# A helical minibinder against HapK

The binder covers a patch of HapK, a REDY-like protein from Actinomycetes, where a helical stretch lies beside β-strands and neighboring loops. The patch offers charged side chains, exposed backbone and a cluster of hydrophobic residues. The 63-residue minibinder meets it with two helices.

Target sequence: MAHRVFFLNKLREGVDPAAYEQWVRQTDYPMARGFPSIERYEVTKLDATLEGGPPAYHYLEVLEITSIDEYRETLATPEFRQLLDEWSQFVASTESIHGGIIE

Starting binder: SKKELREELVKEASKIYHKTMDDFEEVAKENGVDDKVLIGDFQFALGKSLIKSNDLIDEVLAQ

In silico complex, binder last:
């Protein structure tokens, strides 16, 4: 069954969004998309609420994963450890949740 | 400067994070624990705490 993980992120104060987005393209995408448990990974910049107000978060990450258990094993790798460290330099807060598609 | 202190504290927090993972894995290995899900859950939890630590450093030094 298709399974997804979502991250809702705010950037650290003083972080240049362009620098974060460059890191996403140059490091985050190649590393994350290289894990067997991660079938798809996209980061979306959140522009506004539908009412035109400021968004509660700056970025949404969506992952399509093979299974939650395989993804949790990916979290154990030294490669993911380094990725988490680098990510922590850009992000001030994150909320994460996962679930399956209702077909 | 506050910028330099912020950078040094963030770097130190990263060092602690990596050492904690090294130590956790060593203790698990010494006791025959080969549960990758447990290791992964713990590592992710520490990564989130590193995020919170970095945010708090920024907040404290912004005074």
């Amino acid at each position: 069954m298709a399974h997804r993980v979502f991250f809702l992120n705010k950037l650290r104060e003083g972080v240049d969004p362009a620098a974060y987005e460059q890191w996403v393209r140059q490091t985050d995408y190649p590393m994350a998309r290289g894990f067997p448990s991660i079938e798809r990974y996209e980061v979306t910049k959140l522009d506004a609420t539908l009412e035109g107000g400021p968004p509660a978060y700056h970025y949404l990450e969506v992952l399509e994963i093979t299974s939650i258990d395989e993804y949790r094993e990916t979290l154990a790798t030294p490669e993911f450890r380094q990725l988490l460290d680098e990510w922590s330099q850009f992000v001030a807060s994150t909320e994460s949740i996962h679930g399956g598609i209702i077909e | 400067s506050k910028k330099e202190l912020r950078e040094e504290l963030v770097k130190e927090a990263s060092k602690i994070y990596h050492k904690t993972m090294d130590d956790f894995e060593e203790v698990a290995k010494e006791n025959g624990v080969d549960d990758k899900v447990l290791i992964g859950d713990f590592q992710f939890a520490l990564g989130k705490s590193l995020i919170k630590s970095n945010d708090l450093i920024d907040e404290v030094l912004a005074q």

In the starting model, binder helix 1 faces the target's Arg81 and Asp85, with binder Asp22 and Glu25 both forming salt bridges to Arg81. Helix 2 runs across the patch, from a salt bridge between binder Asp41 and target Arg72 to another between binder Asp58 and target Arg12. Along the way, binder Phe44 and Ile51 rest against largely hydrophobic surface.

All structures and changes in binding described here come from prediction, and none was measured in the lab. Each candidate carries one or two mutations and is compared with the template, the best design up to that point. Mutations are always in the binder.

## Along helix 2

The first candidate changes glycine 40 to isoleucine and is a far poorer predicted binder. Gly40 sits in helix 2, only grazing the target's Arg72, Leu75 and Ala76. With isoleucine there, the calculation cannot place the binder reliably, so there are no new contacts to interpret. A glycine with few contacts may still matter because it lets two helices approach closely, and a bulky branched side chain probably does not fit. The starting design remains the template.

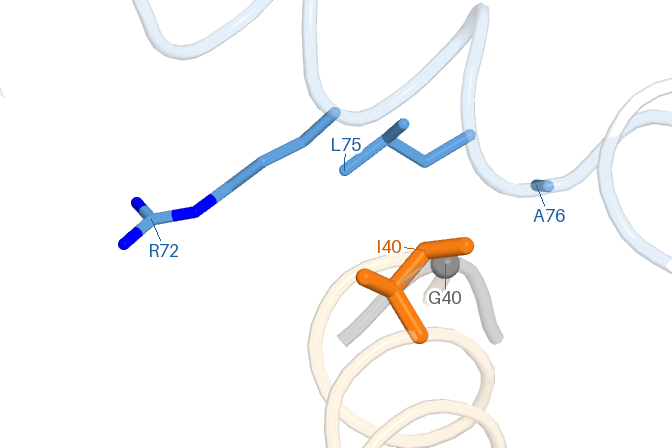
Glycine 40 to isoleucine near target Arg72, Leu75 and Ala76, with the old residue in gray, the new side chain in orange and target residues in blue. Throughout, dashed lines are the polar contacts of just the one model drawn; the text goes by what most predictions agree on, which may be fewer bonds.

Mutating leucine 50 to phenylalanine is predicted to be strongly deleterious. Leu50 lies against target Asp85 and Ser88, and the phenylalanine variant again yields no trustworthy binding arrangement. Both side chains are hydrophobic, so shape is the likelier problem: a rigid ring may not settle into the space that suits leucine. The mutation is dropped.

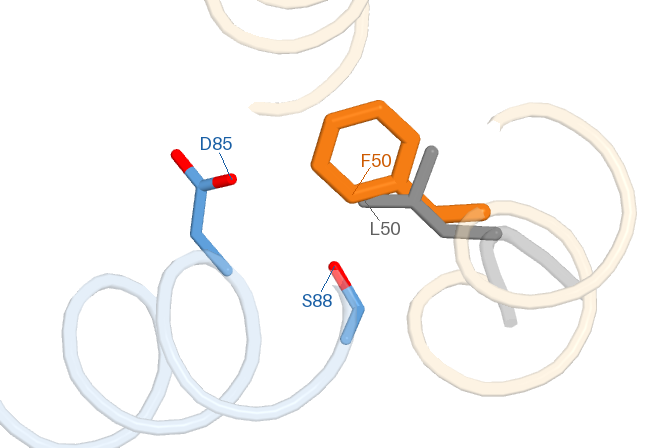
Leucine 50 to phenylalanine, with target Asp85 and Ser88.

With asparagine 54 changed to alanine, predicted affinity is lower. Asn54 hydrogen-bonds to the backbone of target Ser88, whereas alanine only brushes target Arg12. Nearby, binder Leu50 loses contact with Ser88 and binder Ser14 loses its hydrogen bond to target Gln89, while binder Val37 and Gln43 gain contacts farther along. The methyl group seems too small to offer anything in place of what it removes, and Asn54 is retained.

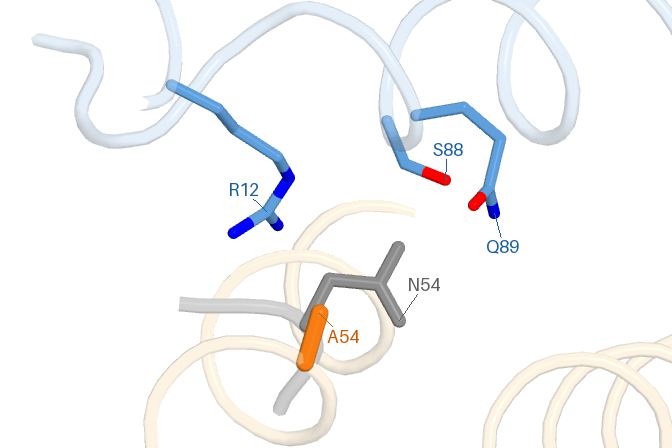
Asparagine 54 to alanine, with target Arg12, Ser88 and Gln89.

Changing aspartate 55 to asparagine gives a better predicted binder. Asp55 simply rests against target Ala92, with no salt bridge to the nearby target Arg12. Asn55 hydrogen-bonds to both Arg12 and the Ala92 backbone. The likely reason is that an amide can donate as well as accept hydrogen bonds, while a carboxylate only accepts them and is costly to shield from water. The gain comes even though binder Ser14 lets go of target Gln89 and binder Arg6 approaches the like-charged Arg12. This candidate becomes the template.

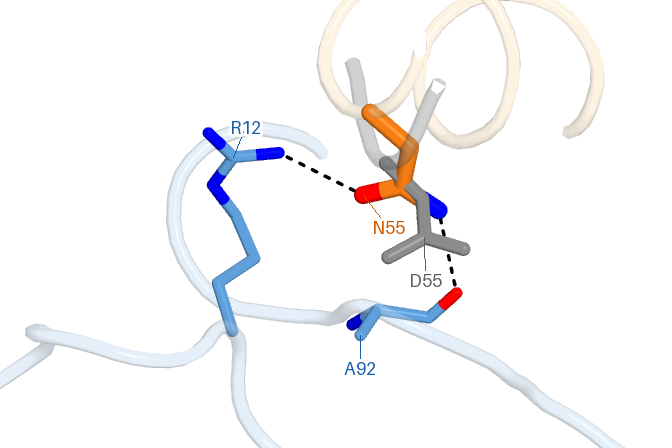
Aspartate 55 to asparagine, with target Arg12 and Ala92.

## Helix 1 and the hydrophobic center

Tyrosine 17 to phenylalanine is disfavored by the calculation. Tyr17, in helix 1, lays its ring against target Arg81 and Asp85 and hydrogen-bonds to the Arg81 backbone. Phenylalanine keeps the ring contacts and also reaches target Leu84, but it has no hydroxyl for the hydrogen bond. The added nonpolar contact apparently does not make up for that loss, and tyrosine stays.

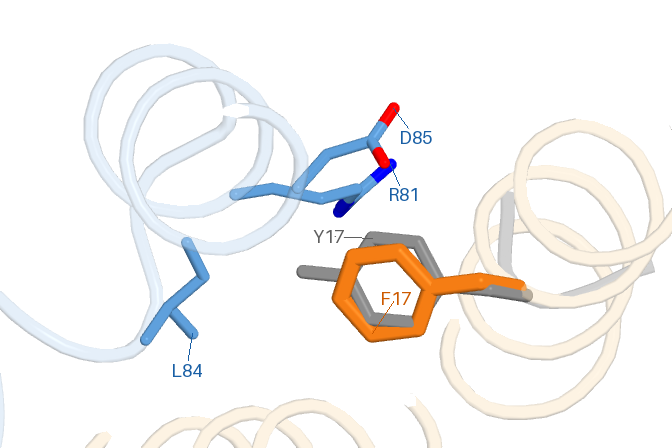
Tyrosine 17 to phenylalanine, with target Arg81, Leu84 and Asp85.

The next candidate combines histidine 18 to asparagine with isoleucine 51 to valine, and its predicted affinity is lower. In helix 1, Asn18 preserves the histidine's hydrogen bond to target Asp85, but trades side-chain packing against target Arg81 for a hydrogen bond involving backbone. In helix 2, Val51 touches the same target residues as isoleucine: Trp87, Ser88, Val91 and Ala92. Both replacements are smaller and may fill the interface less well, though the contacts do not show which is responsible. Neither is kept.

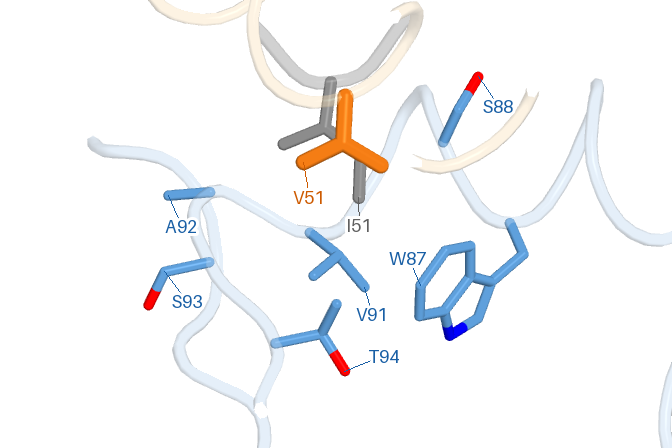
Isoleucine 51 to valine, with target Trp87, Ser88, Val91, Ala92, Ser93 and Thr94.

Arginine 6 to histidine, paired with phenylalanine 44 to tyrosine, is predicted to be deleterious. On paper both look helpful. His6 removes the close approach of like charges at target Arg12, which it now just skims. Tyr44 keeps the phenylalanine's contacts with target Phe7, Leu75 and Leu84 and adds a hydrogen bond to target Ser96. The contacts therefore do not explain the result. Burying a hydroxyl in hydrophobic surroundings may cost more than its bond returns, but the mutations are not tested separately. The template is unchanged.

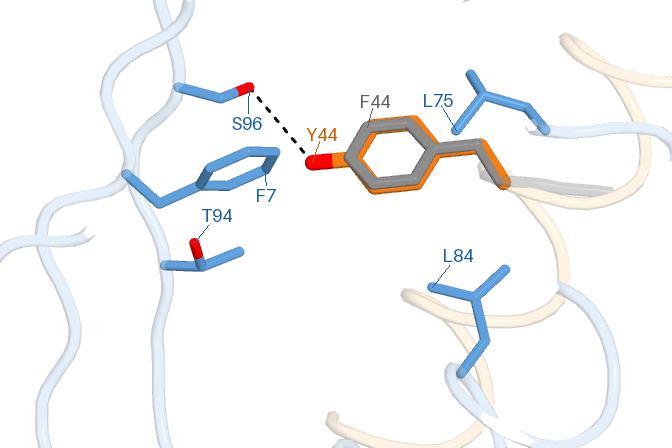
Phenylalanine 44 to tyrosine, with target Phe7, Leu75, Leu84, Thr94 and Ser96.

## Around target Asp85 and Arg81

Changing arginine 6 to methionine and serine 14 to alanine produces a much poorer predicted binder. Met6 avoids the like-charge pairing with target Arg12 but finds no lasting contact of its own. Ala14 cannot make the serine's hydrogen bond to target Asp85. In addition, binder Leu50 slips off Asp85 and binder Asn55 loses its bond to the target Ala92 backbone. These lost interactions plausibly contribute, though the blame cannot be divided between the mutations. Both are discarded.

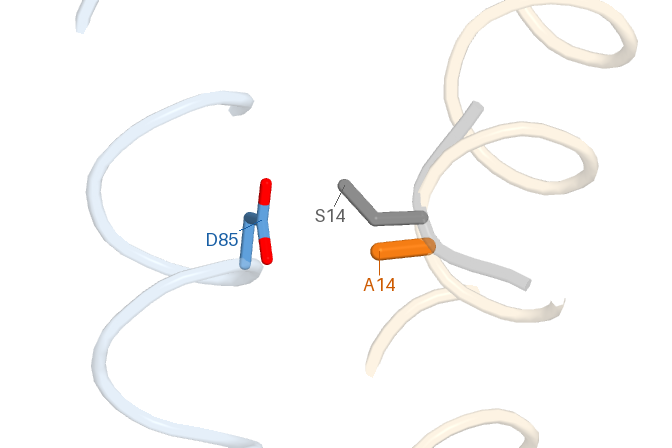
Serine 14 to alanine, with target Asp85.

Serine 14 to arginine, together with glycine 47 to alanine, is favored by the calculation. Arg14 replaces the serine's hydrogen bond to target Asp85 with a salt bridge and also lies against target Gln89. In helix 2, Gly47 is only loosely near target Leu84 and Ser88, whereas the alanine methyl makes contact with Leu84. Alanine also generally stabilizes a helix better than glycine. Elsewhere, binder Phe44 gains contact with target Trp87, binder Asn54 meets target Arg12, and binder Arg6 is no longer close to that arginine. Either mutation could account for the gain, and both enter the template.

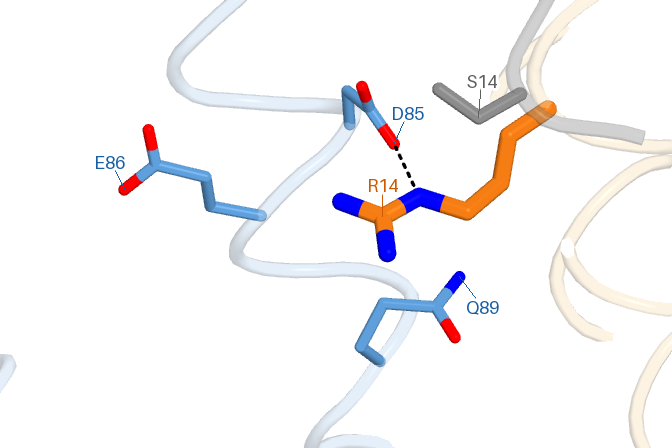
Serine 14 to arginine, with target Asp85, Glu86 and Gln89.

A candidate with tyrosine 17 changed to leucine and isoleucine 39 to phenylalanine has lower predicted affinity. Leu17 makes no consistent contact with the target, giving up both the ring contacts and the hydrogen bond to the target Arg81 backbone. Phe39, in helix 2, only grazes target Ala76, where isoleucine sits snugly. Binder Arg14 also loses its salt bridge to target Asp85, which suggests that the tyrosine helps position its neighbors, although Phe39 may share responsibility. The pair is not carried forward.

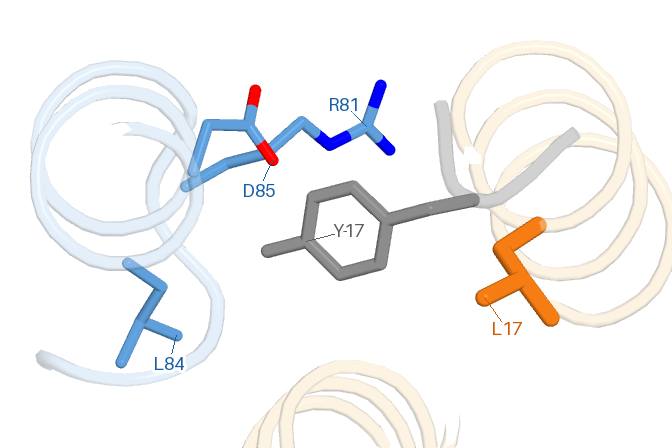
Tyrosine 17 to leucine, with target Arg81, Leu84 and Asp85.

Glutamine 43 to alanine makes a poorer predicted binder. From helix 2, Gln43 hydrogen-bonds to the backbone of target Leu75 and Thr77, and both bonds to and lies against target Arg81. Alanine manages only faint contact with target Leu75 and Leu84. The long amide side chain appears well suited to the exposed backbone between the target's helices, so its loss is the probable cause. Gln43 stays.

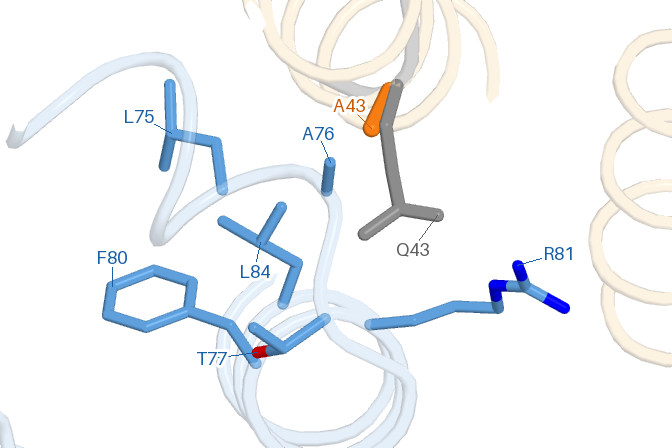
Glutamine 43 to alanine, with target Leu75, Ala76, Thr77, Phe80, Arg81 and Leu84.

When alanine 47 changes to lysine and asparagine 55 to aspartate, predicted affinity is far lower. In the template, Ala47 touches target Leu84 and Asn55 bonds to the target Ala92 backbone. The variant has no reliably modelled complex. Aspartate at 55 reverses an earlier gain, yet the starting design docks with it. This casts suspicion on forcing a long, charged lysine against Leu84, though that mutation is not isolated. Neither is adopted.

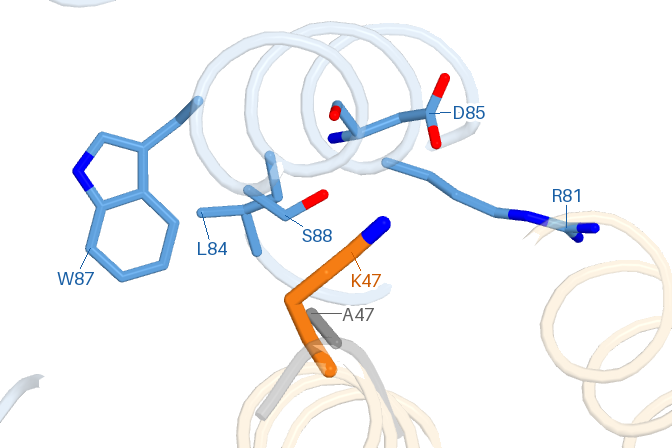
Alanine 47 to lysine, with target Arg81, Leu84, Asp85, Trp87 and Ser88.

Tyrosine 17 to phenylalanine, now on the template carrying Arg14 and Ala47, is predicted to be deleterious. The ring still lies against target Arg81 and Asp85, and the hydrogen bond to the Arg81 backbone again disappears. The same result on two templates supports the inference that the hydroxyl itself matters. Tyr17 is retained.

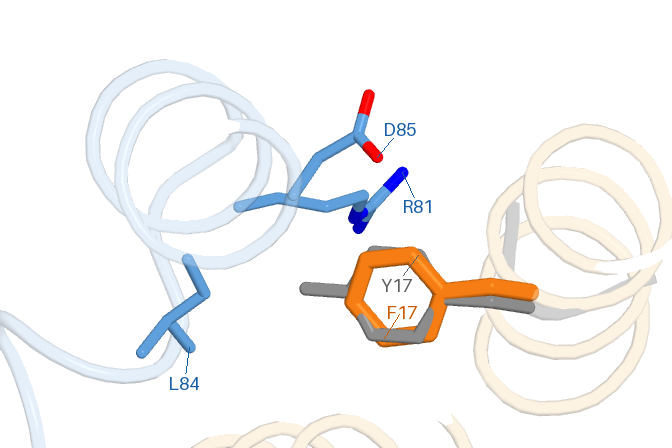
Tyrosine 17 to phenylalanine on the updated template, with target Arg81, Leu84 and Asp85.

## The ends of helix 2 and the Gln89 edge

Isoleucine 39 to valine is predicted to be about neutral. Both side chains rest against target Ala76, so the extra carbon of isoleucine seems to add little here. With no clear gain, the template keeps Ile39.

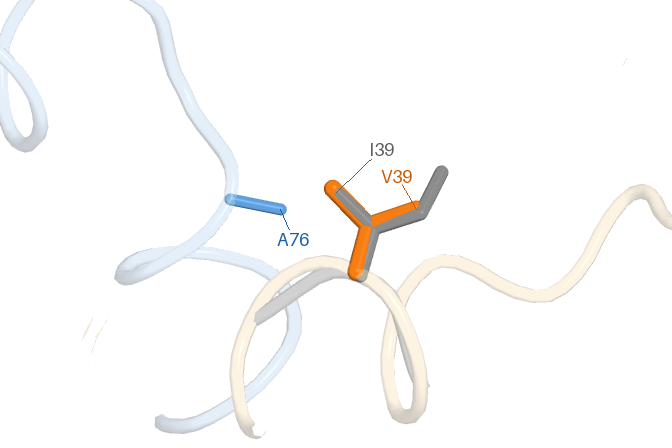
Isoleucine 39 to valine, with target Ala76.

Asparagine 54 to isoleucine yields a better predicted binder. The asparagine's hydrogen bond to the target Ser88 backbone is gone, but Ile54 maintains contact with target Arg12 and adds target Gln89. Arginine and glutamine both have nonpolar stems that a hydrophobic side chain can lean on. Since alanine at this position is disfavored on the starting design, filling the space probably matters more than the hydrogen bond itself. The gain holds even though binder Asp58 loses its salt bridge to Arg12 and binder Arg6 draws near that arginine again. Ile54 joins the template.

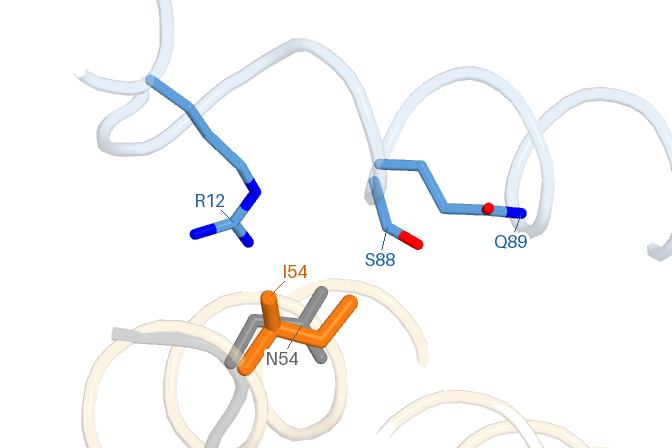
Asparagine 54 to isoleucine, with target Arg12, Ser88 and Gln89.

The combination of arginine 14 to glutamine and lysine 48 to glutamate is disfavored by the calculation. Gln14 still touches target Asp85, but with a neutral hydrogen bond instead of a salt bridge, and neither it nor binder Ile54 now reaches target Gln89. In helix 2, Glu48 largely gives up the lysine's contact with target Thr94. The result fits a preference for positive charge opposite Asp85, although the mutation at 48 could also be responsible. The template stands.

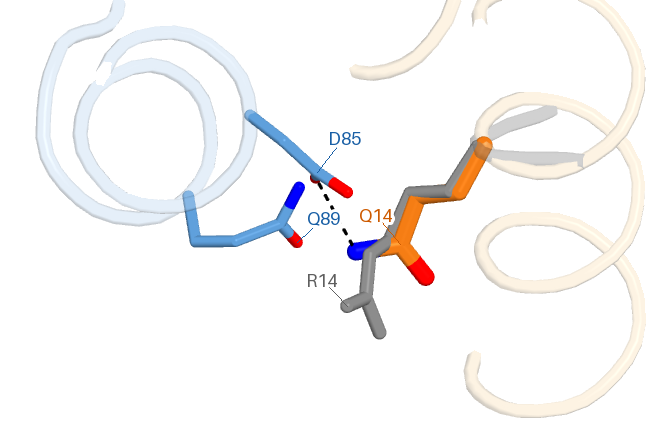
Arginine 14 to glutamine, with target Asp85 and Gln89.

Leucine 50 to methionine, with asparagine 55 to phenylalanine, is predicted to be strongly deleterious. Met50 only skims target Asp85 and Ser88, where leucine sits against Ser88. Phe55 cannot make the asparagine's hydrogen bonds to target Arg12 and the Ala92 backbone, and hardly touches either residue. Binder Ile51 also loses target Val91 and binder Ile54 loses target Gln89, suggesting that this end of the helix loosens. The two effects cannot be separated, and neither mutation is kept.

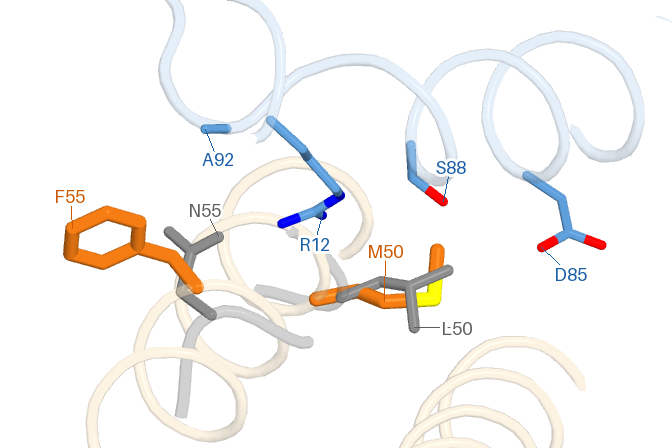
Asparagine 55 to phenylalanine and leucine 50 to methionine, with target Arg12, Asp85, Ser88 and Ala92.

## The resulting design

The best design overall carries serine 14 to arginine, glycine 47 to alanine, asparagine 54 to isoleucine and aspartate 55 to asparagine. It is a far better predicted binder than the starting design, and its interface is modelled with confidence.

Final binder: SKKELREELVKEARKIYHKTMDDFEEVAKENGVDDKVLIGDFQFALAKSLIKSINLIDEVLAQ

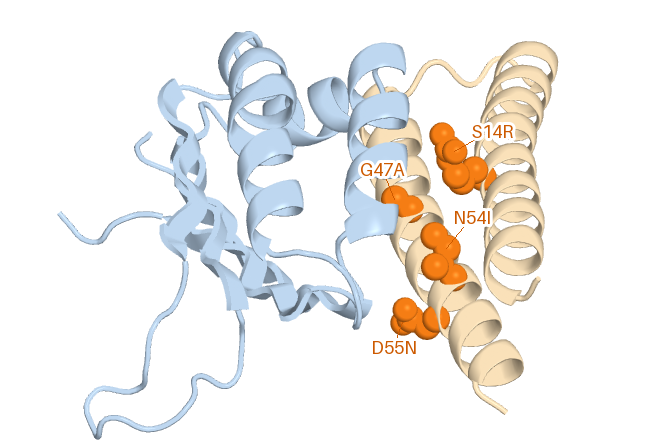
The whole final complex, with the target in pale blue, the binder in pale orange and side chains that differ from the start as orange spheres.

## What HapK wants from a binder

The predictions favor polar partners around target Arg81 and Asp85. Binder Tyr17 and Gln43 have the clearest support, as both reach the target's backbone and removing their polar groups lowers predicted affinity. Arginine at binder position 14 complements Asp85, though its evidence comes from paired mutations. Binder Asp22, Glu25 and Asp41 retain their salt bridges to target Arg81 and Arg72 but are never varied.

Along helix 2, the calculation favors a close fit: small residues at binder positions 40 and 47, leucine at 50, and hydrophobic Phe44 and Ile51 against the region of target Phe7, Trp87 and Val91. Position 39 accepts isoleucine or valine. Near target Arg12, the preferred pairing is a branched hydrophobic side chain at binder position 54 and a neutral amide at 55 that can bond to the target Ala92 backbone.

The predictions argue against added bulk at binder positions 40 and 50, and probably 47, against shrinking 54 to alanine, and against aspartate at 55. They also caution against designing by charge alone, since neither candidate that replaces binder Arg6 is favored, despite its closeness to target Arg12.